Antibody recognition of a bacterial SinR family protein

A protein surface that mixes acidic groups with aromatic rings poses a chemical problem. Its carboxylates give up water only at a cost, its rings offer nonpolar contact, and a binder must accommodate both at close quarters. The target here, a bacterial SinR family protein or possibly one domain of it, has such a surface, and the binder is an antibody Fv with a heavy chain (HC) and a light chain (LC). All structures and binding outcomes below are computed, and none is measured.

Target sequence: MRVYSVNYDLNRPGQNYAGLISELENSPNWWHFLKSSWLIATFETPEQLWDRISPHIDKSDTVLIIEVVNRSAGWMSQEAWDWINVNVRRAA

Starting Fv: VH: QVQLQQSGSELVRPGASVKLSCKASGYTSTHFILHWVKQRPGQGLEWIGTIYSHSGAAYYDEKFKNKATLTVDTSSSTAFMQLSSLTSEDSAVYFCTRLEYDREDEIRRLYWGQGTLVTVSA VL: QAVVTQESALTTSPGETVTLTCRSSTGAITKFNIVNWVQEKPDHFFTGLIGDASKRVPGVPARFSGSLIGHKAALTITGAQTEDESVYFCALQYNGAIVFGGGTKLTVL

Computed backbone of the complex, before any changes:
Amino acid sequence: MRVYSVNYDLNRPGQNYAGLISELENSPNWWHFLKSSWLIATFETPEQLWDRISPHIDKSDTVLIIEVVNRSAGWMSQEAWDWINVNVRRAA
Amino acid sequence: QVQLQQSGSELVRPGASVKLSCKASGYTSTHFILHWVKQRPGQGLEWIGTIYSHSGAAYYDEKFKNKATLTVDTSSSTAFMQLSSLTSEDSAVYFCTRLEYDREDEIRRLYWGQGTLVTVSA
Amino acid sequence: QAVVTQESALTTSPGETVTLTCRSSTGAITKFNIVNWVQEKPDHFFTGLIGDASKRVPGVPARFSGSLIGHKAALTITGAQTEDESVYFCALQYNGAIVFGGGTKLTVL
């Protein structure tokens, strides 16, 4: 199982991105840690994850899916750190 | 309301194959992720594998890699599990189940199909 | 490979409080293991009781509650009733799979 950071900048104010949110929540495990950033735990490849979220965004939007490992630092809630420590593999 | 409707019971001979179905409805998304689970009397519940409806990608527990094949027909929202080279060890009730996030109640919970009994008998 | 362990059997009486536990071999169970408690009724009928370790599924009687205590998941039945005699399974999300406990048979005498 892999964990991706899914990051987006959605450029159509007032447009309903409910489909994007629903597809991210339709993942085996997830953490929505910032307004525009998710951690997604899934068996899918980045291409497979992209294929199910891309119908809900358009060419004006910016989206990055990138696989992550647990070598991290920052200011986050303890809940966010707990999610990372449970689900994200440590860096080799 | 998420609903999972499974196919009826099967009586089959050793060495044969069987294909079970699980029709999913009531989703807020057009895509679904389904798990398949085996229950033998006295042995509890065993996860067989998971299928993603959008890609058709399937992932299996090691014990079931050479026993089960998961497929999906997205046009009918139906997932399938084929069990091959059946033996008496395959006699069980088989469930499809889905972990779903209910935004209204903010709960991630399992929804269960009603189960399909497979009996392998000479 | 995670192993999830439950009591094999527990006995209680009507009106008593009973707690079922669920432990993982890989370490402490957290809210991010997405613990579900399910009840197996006769004829292999499964119904969900608790999701997200502590949230009662709508329609489930208030006597059922879930919690995380001492690195374990717990299902508590406050004021057990004879109809609560069943097998109860905990289920954890682990590495994209669902890992089930062995089930606890609850007897209400």
């Amino acid at each position: 199982m892999r964990v991706y950071s899914v990051n987006y900048d959605l450029n159509r104010p007032g447009q309903n991105y409910a489909g994007l949110i629903s597809e991210l929540e339709n993942s085996p495990n997830w953490w929505h840690f910032l307004k525009s950033s998710w951690l997604i735990a899934t068996f899918e490849t980045p291409e497979q994850l992209w294929d199910r979220i891309s119908p809900h965004i358009d060419k004006s939007d910016t989206v990055l899916i990138i696989e992550v490992v647990n070598r991290s630092a920052g200011w986050m809630s303890q809940e966010a750190w707990d999610w990372i420590n449970v689900n994200v593999r440590r860096a080799a | 309301q998420v609903q999972l409707q499974q196919s009826g019971s099967e009586l089959v001979r050793p060495g044969a194959s069987v294909k079970l179905s699980c029709k999913a409805s009531g989703y807020t998304s057009t895509h679904f992720i389904l798990h398949w689970v085996k229950q033998r009397p006295g042995q509890g519940l065993e996860w067989i594998g998971t299928i993603y409806s959008h890609s058709g990608a399937a992932y299996y527990d090691e014990k079931f890699k050479n026993k089960a094949t998961l497929t999906v027909d997205t046009s009918s929202s139906t997932a399938f599990m084929q069990l091959s080279s059946l033996t008496s060890e395959d006699s069980a009730v088989y469930f499809c189940t889905r972990l779903e996030y209910d935004r209204e109640d903010e709960i991630r919970r399992l929804y269960w199909g009603q189960g399909t009994l497979v009996t392998v008998s000479a | 490979q995670a192993v999830v362990t439950q009591e094999s059997a527990l006995t209680t009486s009507p009106g008593e409080t009973v707690t079922l536990t669920c432990r993982s071999s890989t370490g402490a169970i957290t809210k991010f293991n997405i613990v579900n408690w399910v009840q197996e009724k006769p004829d292999h009928f499964f119904t969900g009781l608790i999701g997200d370790a502590s949230k009662r599924v709508p329609g489930v009687p208030a006597r059922f509650s879930g919690s995380l205590i001492g690195h374990k998941a717990a299902l508590t039945i406050t004021g057990a009733q004879t109809e609560d005699e069943s097998v109860y399974f905990c289920a954890l999300q682990y590495n994209g799979a669902i890992v089930f406990g062995g089930g606890t048979k609850l007897t209400v005498l």

Numbering runs sequentially along each chain, without an antibody numbering scheme. Binder residues carry HC or LC, and unprefixed residues belong to the target.

In the starting model, the HC meets the helix bearing E23, E25 and N26, the loop residues P28, F43 and E44, and the helix bearing Q48, D51 and R52. The LC reaches strand residues N29 and W31 and the helix bearing E79, D82 and W83. Each variant is built on and compared with the current lead, initially the starting Fv.

The predicted outcome of HC E106K is no real change in binding. Neither glutamate nor lysine makes a lasting target contact from this CDR-H3 position, which probably explains why the charge reversal matters so little. It is not kept.

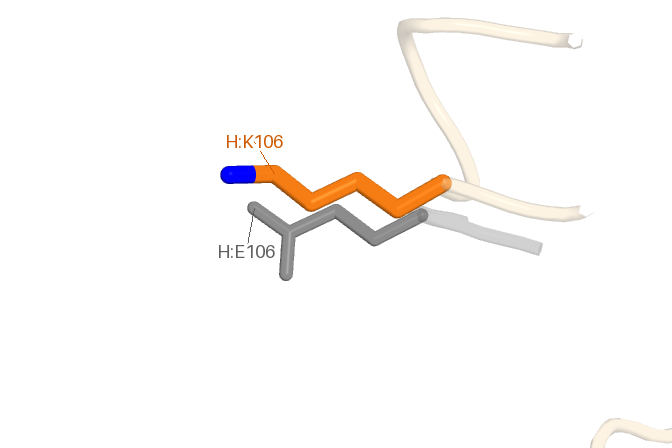
HC E106K has no target residue near enough to draw; close-ups show old side chains in gray, new ones in orange and target residues in blue. Only one of the repeated predictions is pictured each time, with dashes for its possible hydrogen bonds; some don't hold up in repeat predictions, and the text doesn't count them.

For HC Y101R with LC F32R, the computed call is far worse. In the current lead, HC Y101 of CDR-H3 rests against E25 and W30, while LC F32 of CDR-L1 lies against W31, E79, D82 and W83 and hydrogen-bonds through its backbone to N29. The variant cannot be placed reliably on the target, so its contacts are unknown. Flexible cations may be poor substitutes for rings beside tryptophans, even with acids nearby, but either mutation could be responsible.

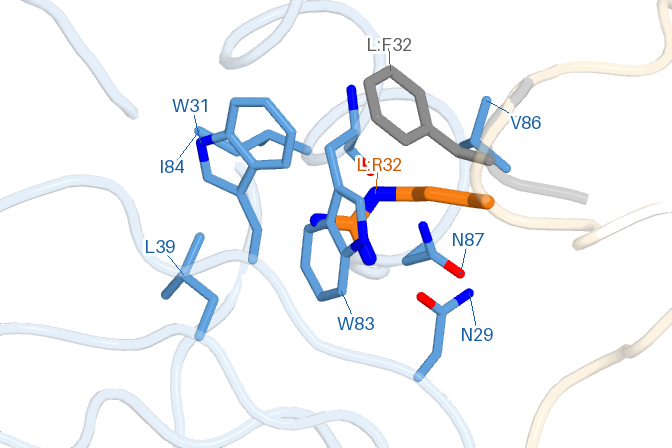
LC F32R, overlaid on the earlier design's pose, is shown with target N29, W31, W83, V86 and their neighbors.

In a word, the prediction for HC S55N is worse. The small CDR-H2 serine sits against Q48, and with asparagine no dependable binding arrangement emerges. An amide could in principle pair with glutamine, so the loss may reflect limited room or an altered loop shape.

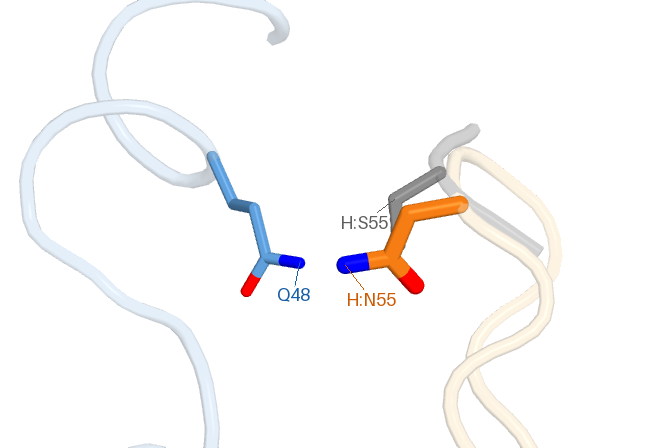
HC S55N is shown with target Q48.

The variant HC Y52K with HC A57I is predicted to lower affinity sharply. In CDR-H2, HC Y52 covers P28, F43 and E44 and hydrogen-bonds to T42 and the F43 backbone, whereas HC A57 only grazes Q48. The new complex is too uncertain to interpret. Lysine may fail to replace those hydrogen bonds despite complementing E44 in charge, or isoleucine may crowd the loop.

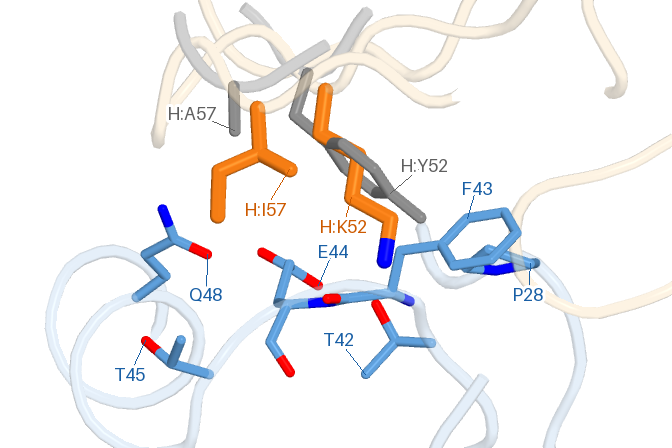
HC Y52K and HC A57I, overlaid on the earlier design's pose, are shown with target P28, T42, F43, E44, T45 and Q48.

The modelled outcome of HC R103Y is a large loss of binding. This CDR-H3 arginine forms a salt bridge with E25, which a neutral tyrosine cannot reproduce, and the variant finds no reliable orientation. Because the mutation stands alone, it points directly to HC R103 as important, most plausibly through that ion pair.

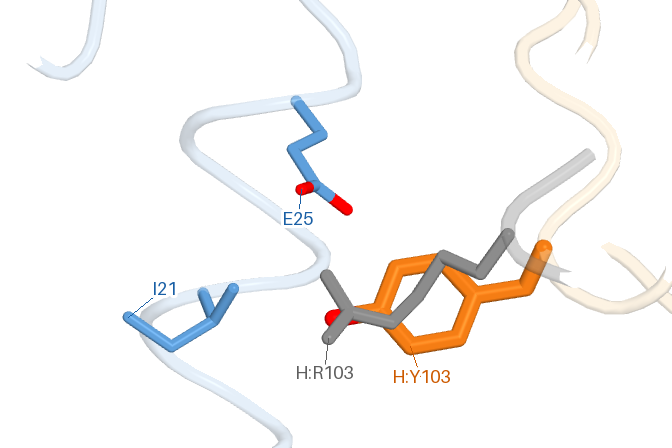
HC R103Y is shown with target I21 and E25.

For HC Y101F, HC R108N and LC Q93L together, the computed call is worse. HC Y101 loses the hydroxyl from its ring beside E25 and W30. HC R108 in CDR-H3 only brushes N29 and W30, as LC Q93 in CDR-L3 does P28. Each mutation removes polar or charged functionality, but with the new placement uncertain, the cost cannot be assigned.

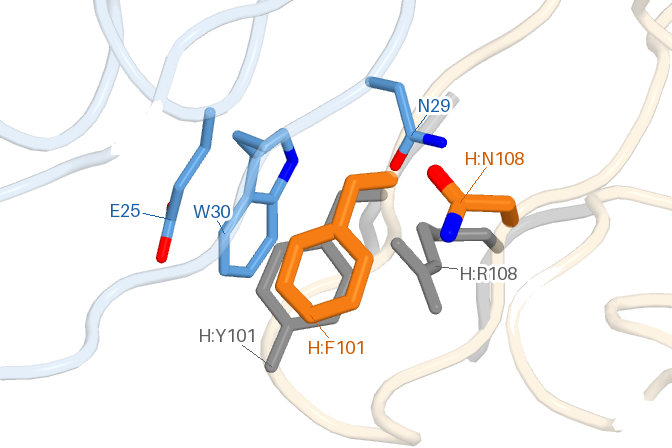
HC Y101F and HC R108N are shown with target E25, N29 and W30.

HC Y52T with HC R103Y is best summed up as far worse in predicted binding. Threonine has much less reach toward T42 and F43 than tyrosine, the E25 salt bridge becomes impossible, and no credible complex results. Since HC R103Y is very costly alone, this says little about HC position 52.

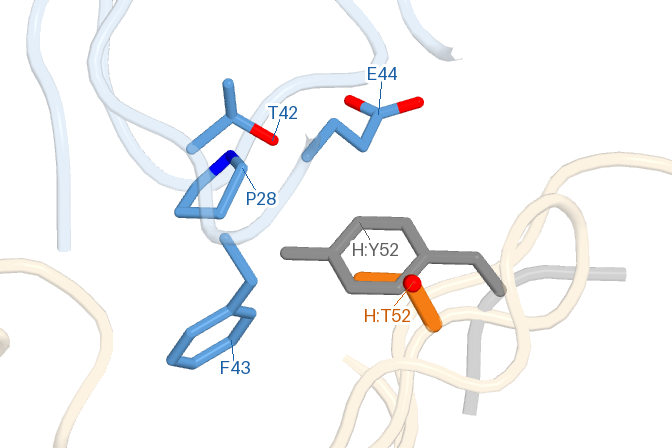
HC Y52T is shown with target P28, T42, F43 and E44.

The variant HC A58G, HC E106K and LC N95E is predicted to preserve affinity. Neither HC position holds a steady contact before or after. In CDR-L3, LC N95 skims M1 and F43, and glutamate adds only a glancing approach to R89. Elsewhere LC F32 loses its backbone bond to N29 and its contact with W31, at no evident net cost. The current lead stays.

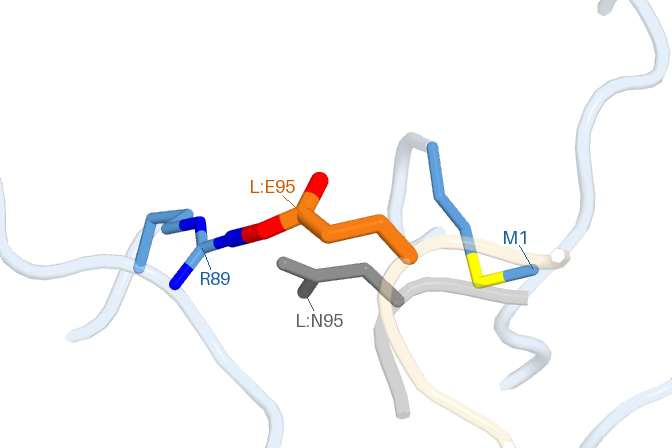
LC N95E is shown with target M1 and R89.

The expected outcome of HC Y101K, HC R103W and LC K31N is a large loss of binding. The mutations remove the ring beside W30, the arginine paired with E25, and the CDR-L1 lysine that lies along E79 and forms a salt bridge with it. The model settles on no clear arrangement. Losing both ion pairs is a plausible cause, and the new lysine evidently does not compensate.

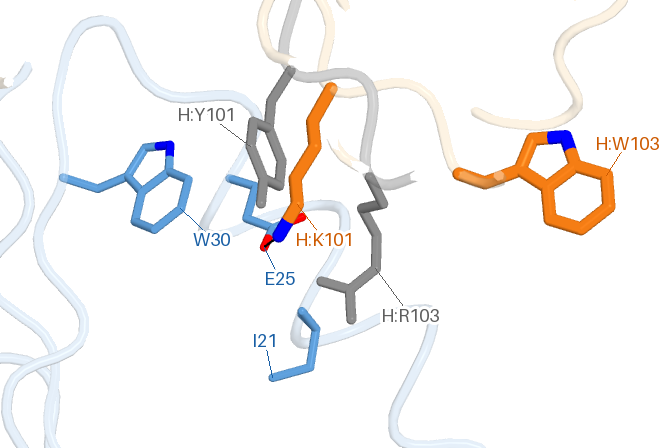
HC Y101K and HC R103W are shown with target I21, E25 and W30.

For HC R108I, LC I34L and LC G96P, the computed call is far worse. LC I34 of CDR-L1 rests on N29, HC R108 lightly meets N29 and W30, and LC G96 of CDR-L3 grazes M1 and F43. These modest contacts hardly explain the size of the loss, and the variant's own are unresolved. Proline restricts the backbone far more than glycine, so loop distortion is one possibility.

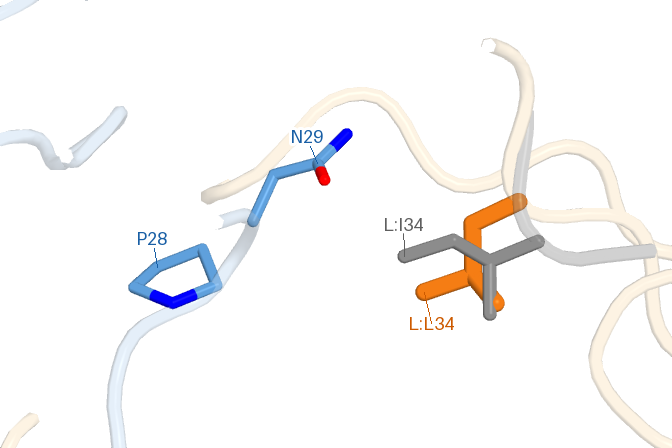
LC I34L, overlaid on the earlier design's pose, is shown with target P28 and N29.

The one-word prediction for HC T28S is neutral. This CDR-H1 threonine just reaches S22, and serine, a methyl group smaller, makes no persistent contact. So marginal an interaction appears dispensable, and the current lead is unchanged.

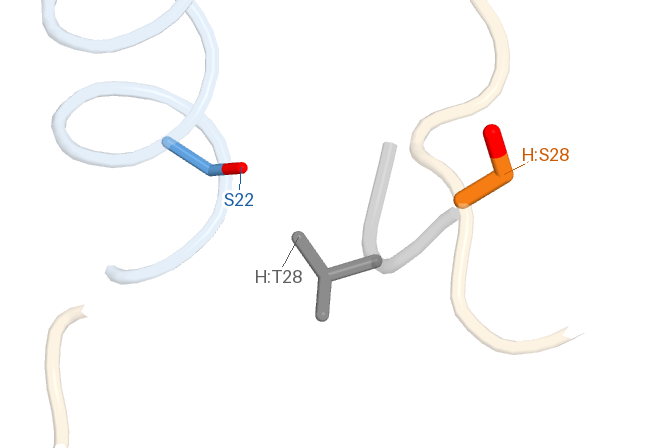
HC T28S is shown with target S22.

The variant HC Y101G with HC R103K is predicted to lower affinity greatly. Glycine removes the side chain that meets E25 and W30, while lysine keeps the charge facing E25 but has a shorter reach and fewer hydrogen-bond donors than arginine. No trustworthy placement remains. Positive charge at HC position 103 is thus insufficient in this combination, although lysine alone is untested.

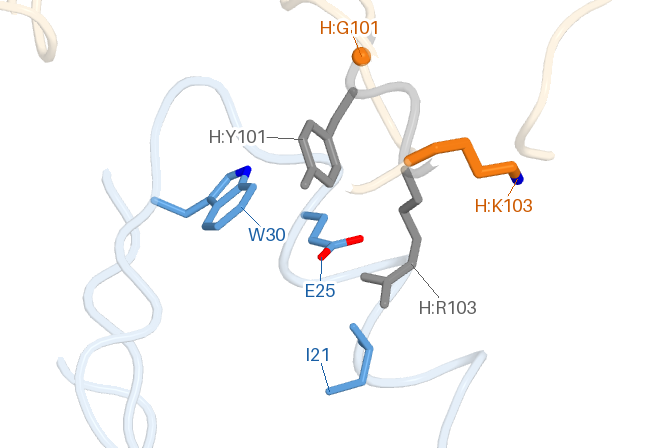
HC Y101G and HC R103K are shown with target I21, E25 and W30.

The modelled outcome of HC H31Y, HC A57T and LC G96M is a loss of binding. HC H31 in CDR-H1 hydrogen-bonds to E23, bonds through its backbone to N26 and leans on R52. The other positions make only slight contact, with Q48 and with M1 and F43 respectively. All three side chains grow, so crowding is conceivable, but the complex is too poorly defined to locate it.

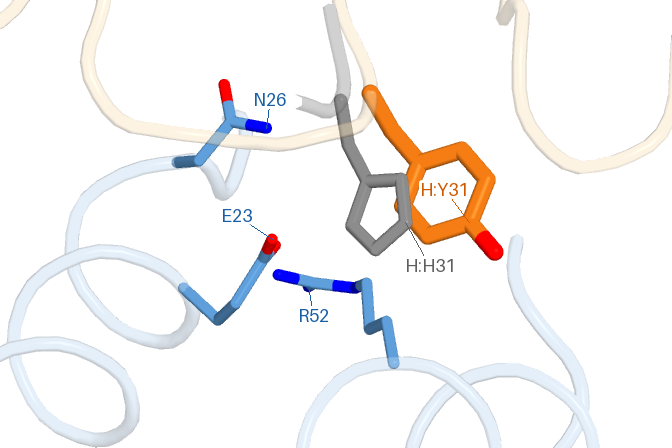
HC H31Y is shown with target E23, N26 and R52.

For LC G96R, the computed call is worse. A glycine at the fringe of M1 and F43 becomes a long cation, and the binding orientation becomes uncertain. Together with the proline and methionine variants, this isolated mutation suggests that the position needs glycine's small size or backbone freedom.

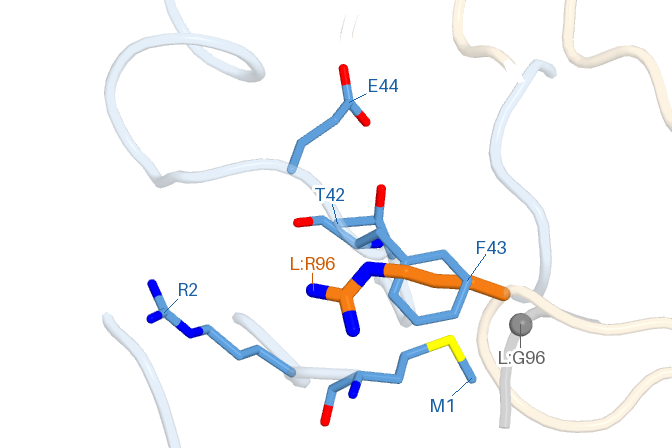
LC G96R, overlaid on the earlier design's pose, is shown with target M1, R2, T42, F43 and E44.

In a word, the prediction for HC E100K is better. Neither residue steadily contacts the target from this CDR-H3 position, and HC Y52 even loses its hydrogen bond to T42, so the contacts do not explain the gain. Less repulsion from the acidic surface is possible, although the neutral result for HC E106K shows that any such effect depends on position. This variant becomes the current lead.

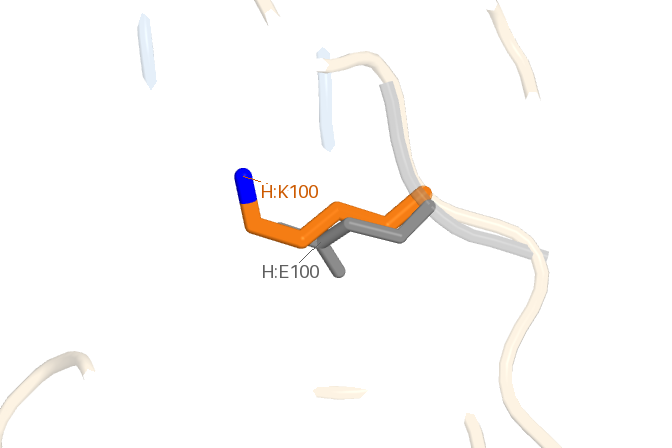
HC E100K is shown, with no target residue close enough to draw.

The variant HC Y52E with LC F32I is predicted to enhance affinity. The glutamate keeps the P28 contact and the bond to the F43 backbone and restores a hydrogen bond to T42. It gives up the ring's packing against F43 and E44, however, and puts a like charge near E44. LC I32 retains the contacts with D82, W83 and V86 that phenylalanine makes in the current lead, while losing the backbone bond to N29.

Nearby, HC H31 gains contact with E44 and a bond to the N26 backbone, and HC H54 bonds to E44, while the packing of HC H54 on D51 and HC S55 on Q48 lapses. The rearranged polar network may outweigh the repulsion, but neither mutation can be credited alone. Both enter the current lead.

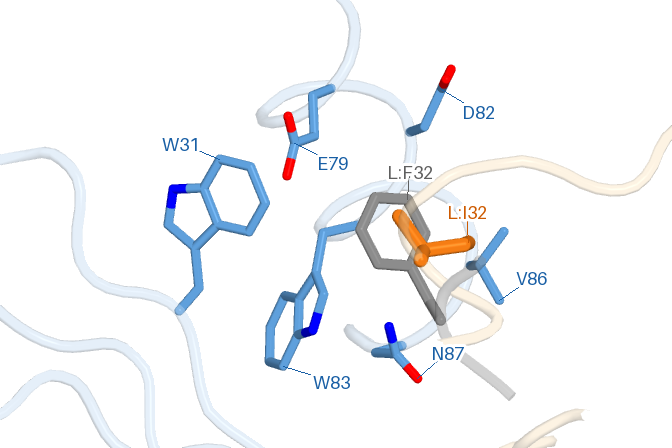
LC F32I is shown with target W31, E79, D82, W83, V86 and N87.

The predicted outcome of HC I33F, HC R98G and LC Q93E is a gain in binding. In CDR-H1, isoleucine touches S27 and P28, whereas phenylalanine spreads across N26, P28, F43, E44 and R52. HC G98 in CDR-H3 forfeits the arginine's hydrogen bond to N26. LC position 93 exchanges a bond to the P28 backbone, present in the current lead, for one to N29.

Elsewhere, HC T50 meets F43, HC Y59 meets M1 and HC S55 returns to Q48. HC S29 loses a bond to N26, and HC H31 loses its newly gained contacts. The larger ring may supply packing that HC Y52 once provided, perhaps using room freed by glycine, though the contributions are not separated. All three mutations are kept.

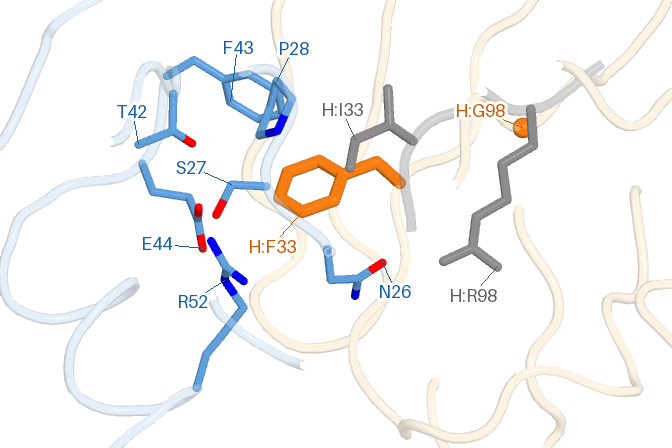
HC I33F and HC R98G are shown with target N26, S27, P28, T42, F43, E44 and R52.

This last variant is the best overall, with a confidently modelled interface and far better predicted binding than the starting Fv. It carries HC I33F, HC Y52E, HC R98G, HC E100K, LC F32I and LC Q93E.

Final Fv: VH: QVQLQQSGSELVRPGASVKLSCKASGYTSTHFFLHWVKQRPGQGLEWIGTIESHSGAAYYDEKFKNKATLTVDTSSSTAFMQLSSLTSEDSAVYFCTGLKYDREDEIRRLYWGQGTLVTVSA VL: QAVVTQESALTTSPGETVTLTCRSSTGAITKINIVNWVQEKPDHFFTGLIGDASKRVPGVPARFSGSLIGHKAALTITGAQTEDESVYFCALEYNGAIVFGGGTKLTVL

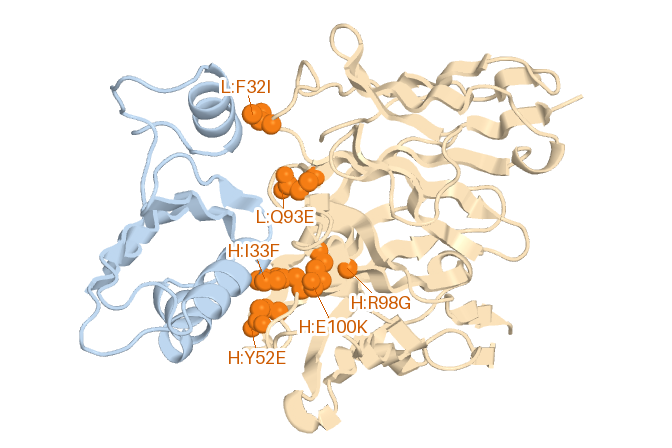
The whole final complex shows the target in pale blue, the binder in pale orange and side chains that differ from the start as orange spheres.

The predictions favor a binder that answers the target's exposed acids with well-placed partners. The clearest case is arginine at HC 103 opposite E25. The final model also has lysine at LC 31 opposite E79 and serine at HC 29 bonded to E23. Lysine is favored over glutamate at HC 100, despite making no steady contact.

The favored packing comes from phenylalanine at HC 33 over P28 and F43, tyrosine at HC 59 on M1 and F43, tyrosine at HC 101 against W30, and isoleucine at LC 32 against W31, W83 and V86. Histidine at HC 31 spans E23 and R52, and glutamate at LC 93 accepts a hydrogen bond from N29. Glutamate at HC 52 is accommodated against F43 despite neighboring E44. None of these residues is tested in isolation.

The predictions argue against giving up the E25 salt bridge, enlarging HC S55 to asparagine or replacing LC G96. They also discourage adding cations simply because the target is acidic, since variants that swap an interface ring for lysine or arginine all fare poorly, albeit alongside other mutations.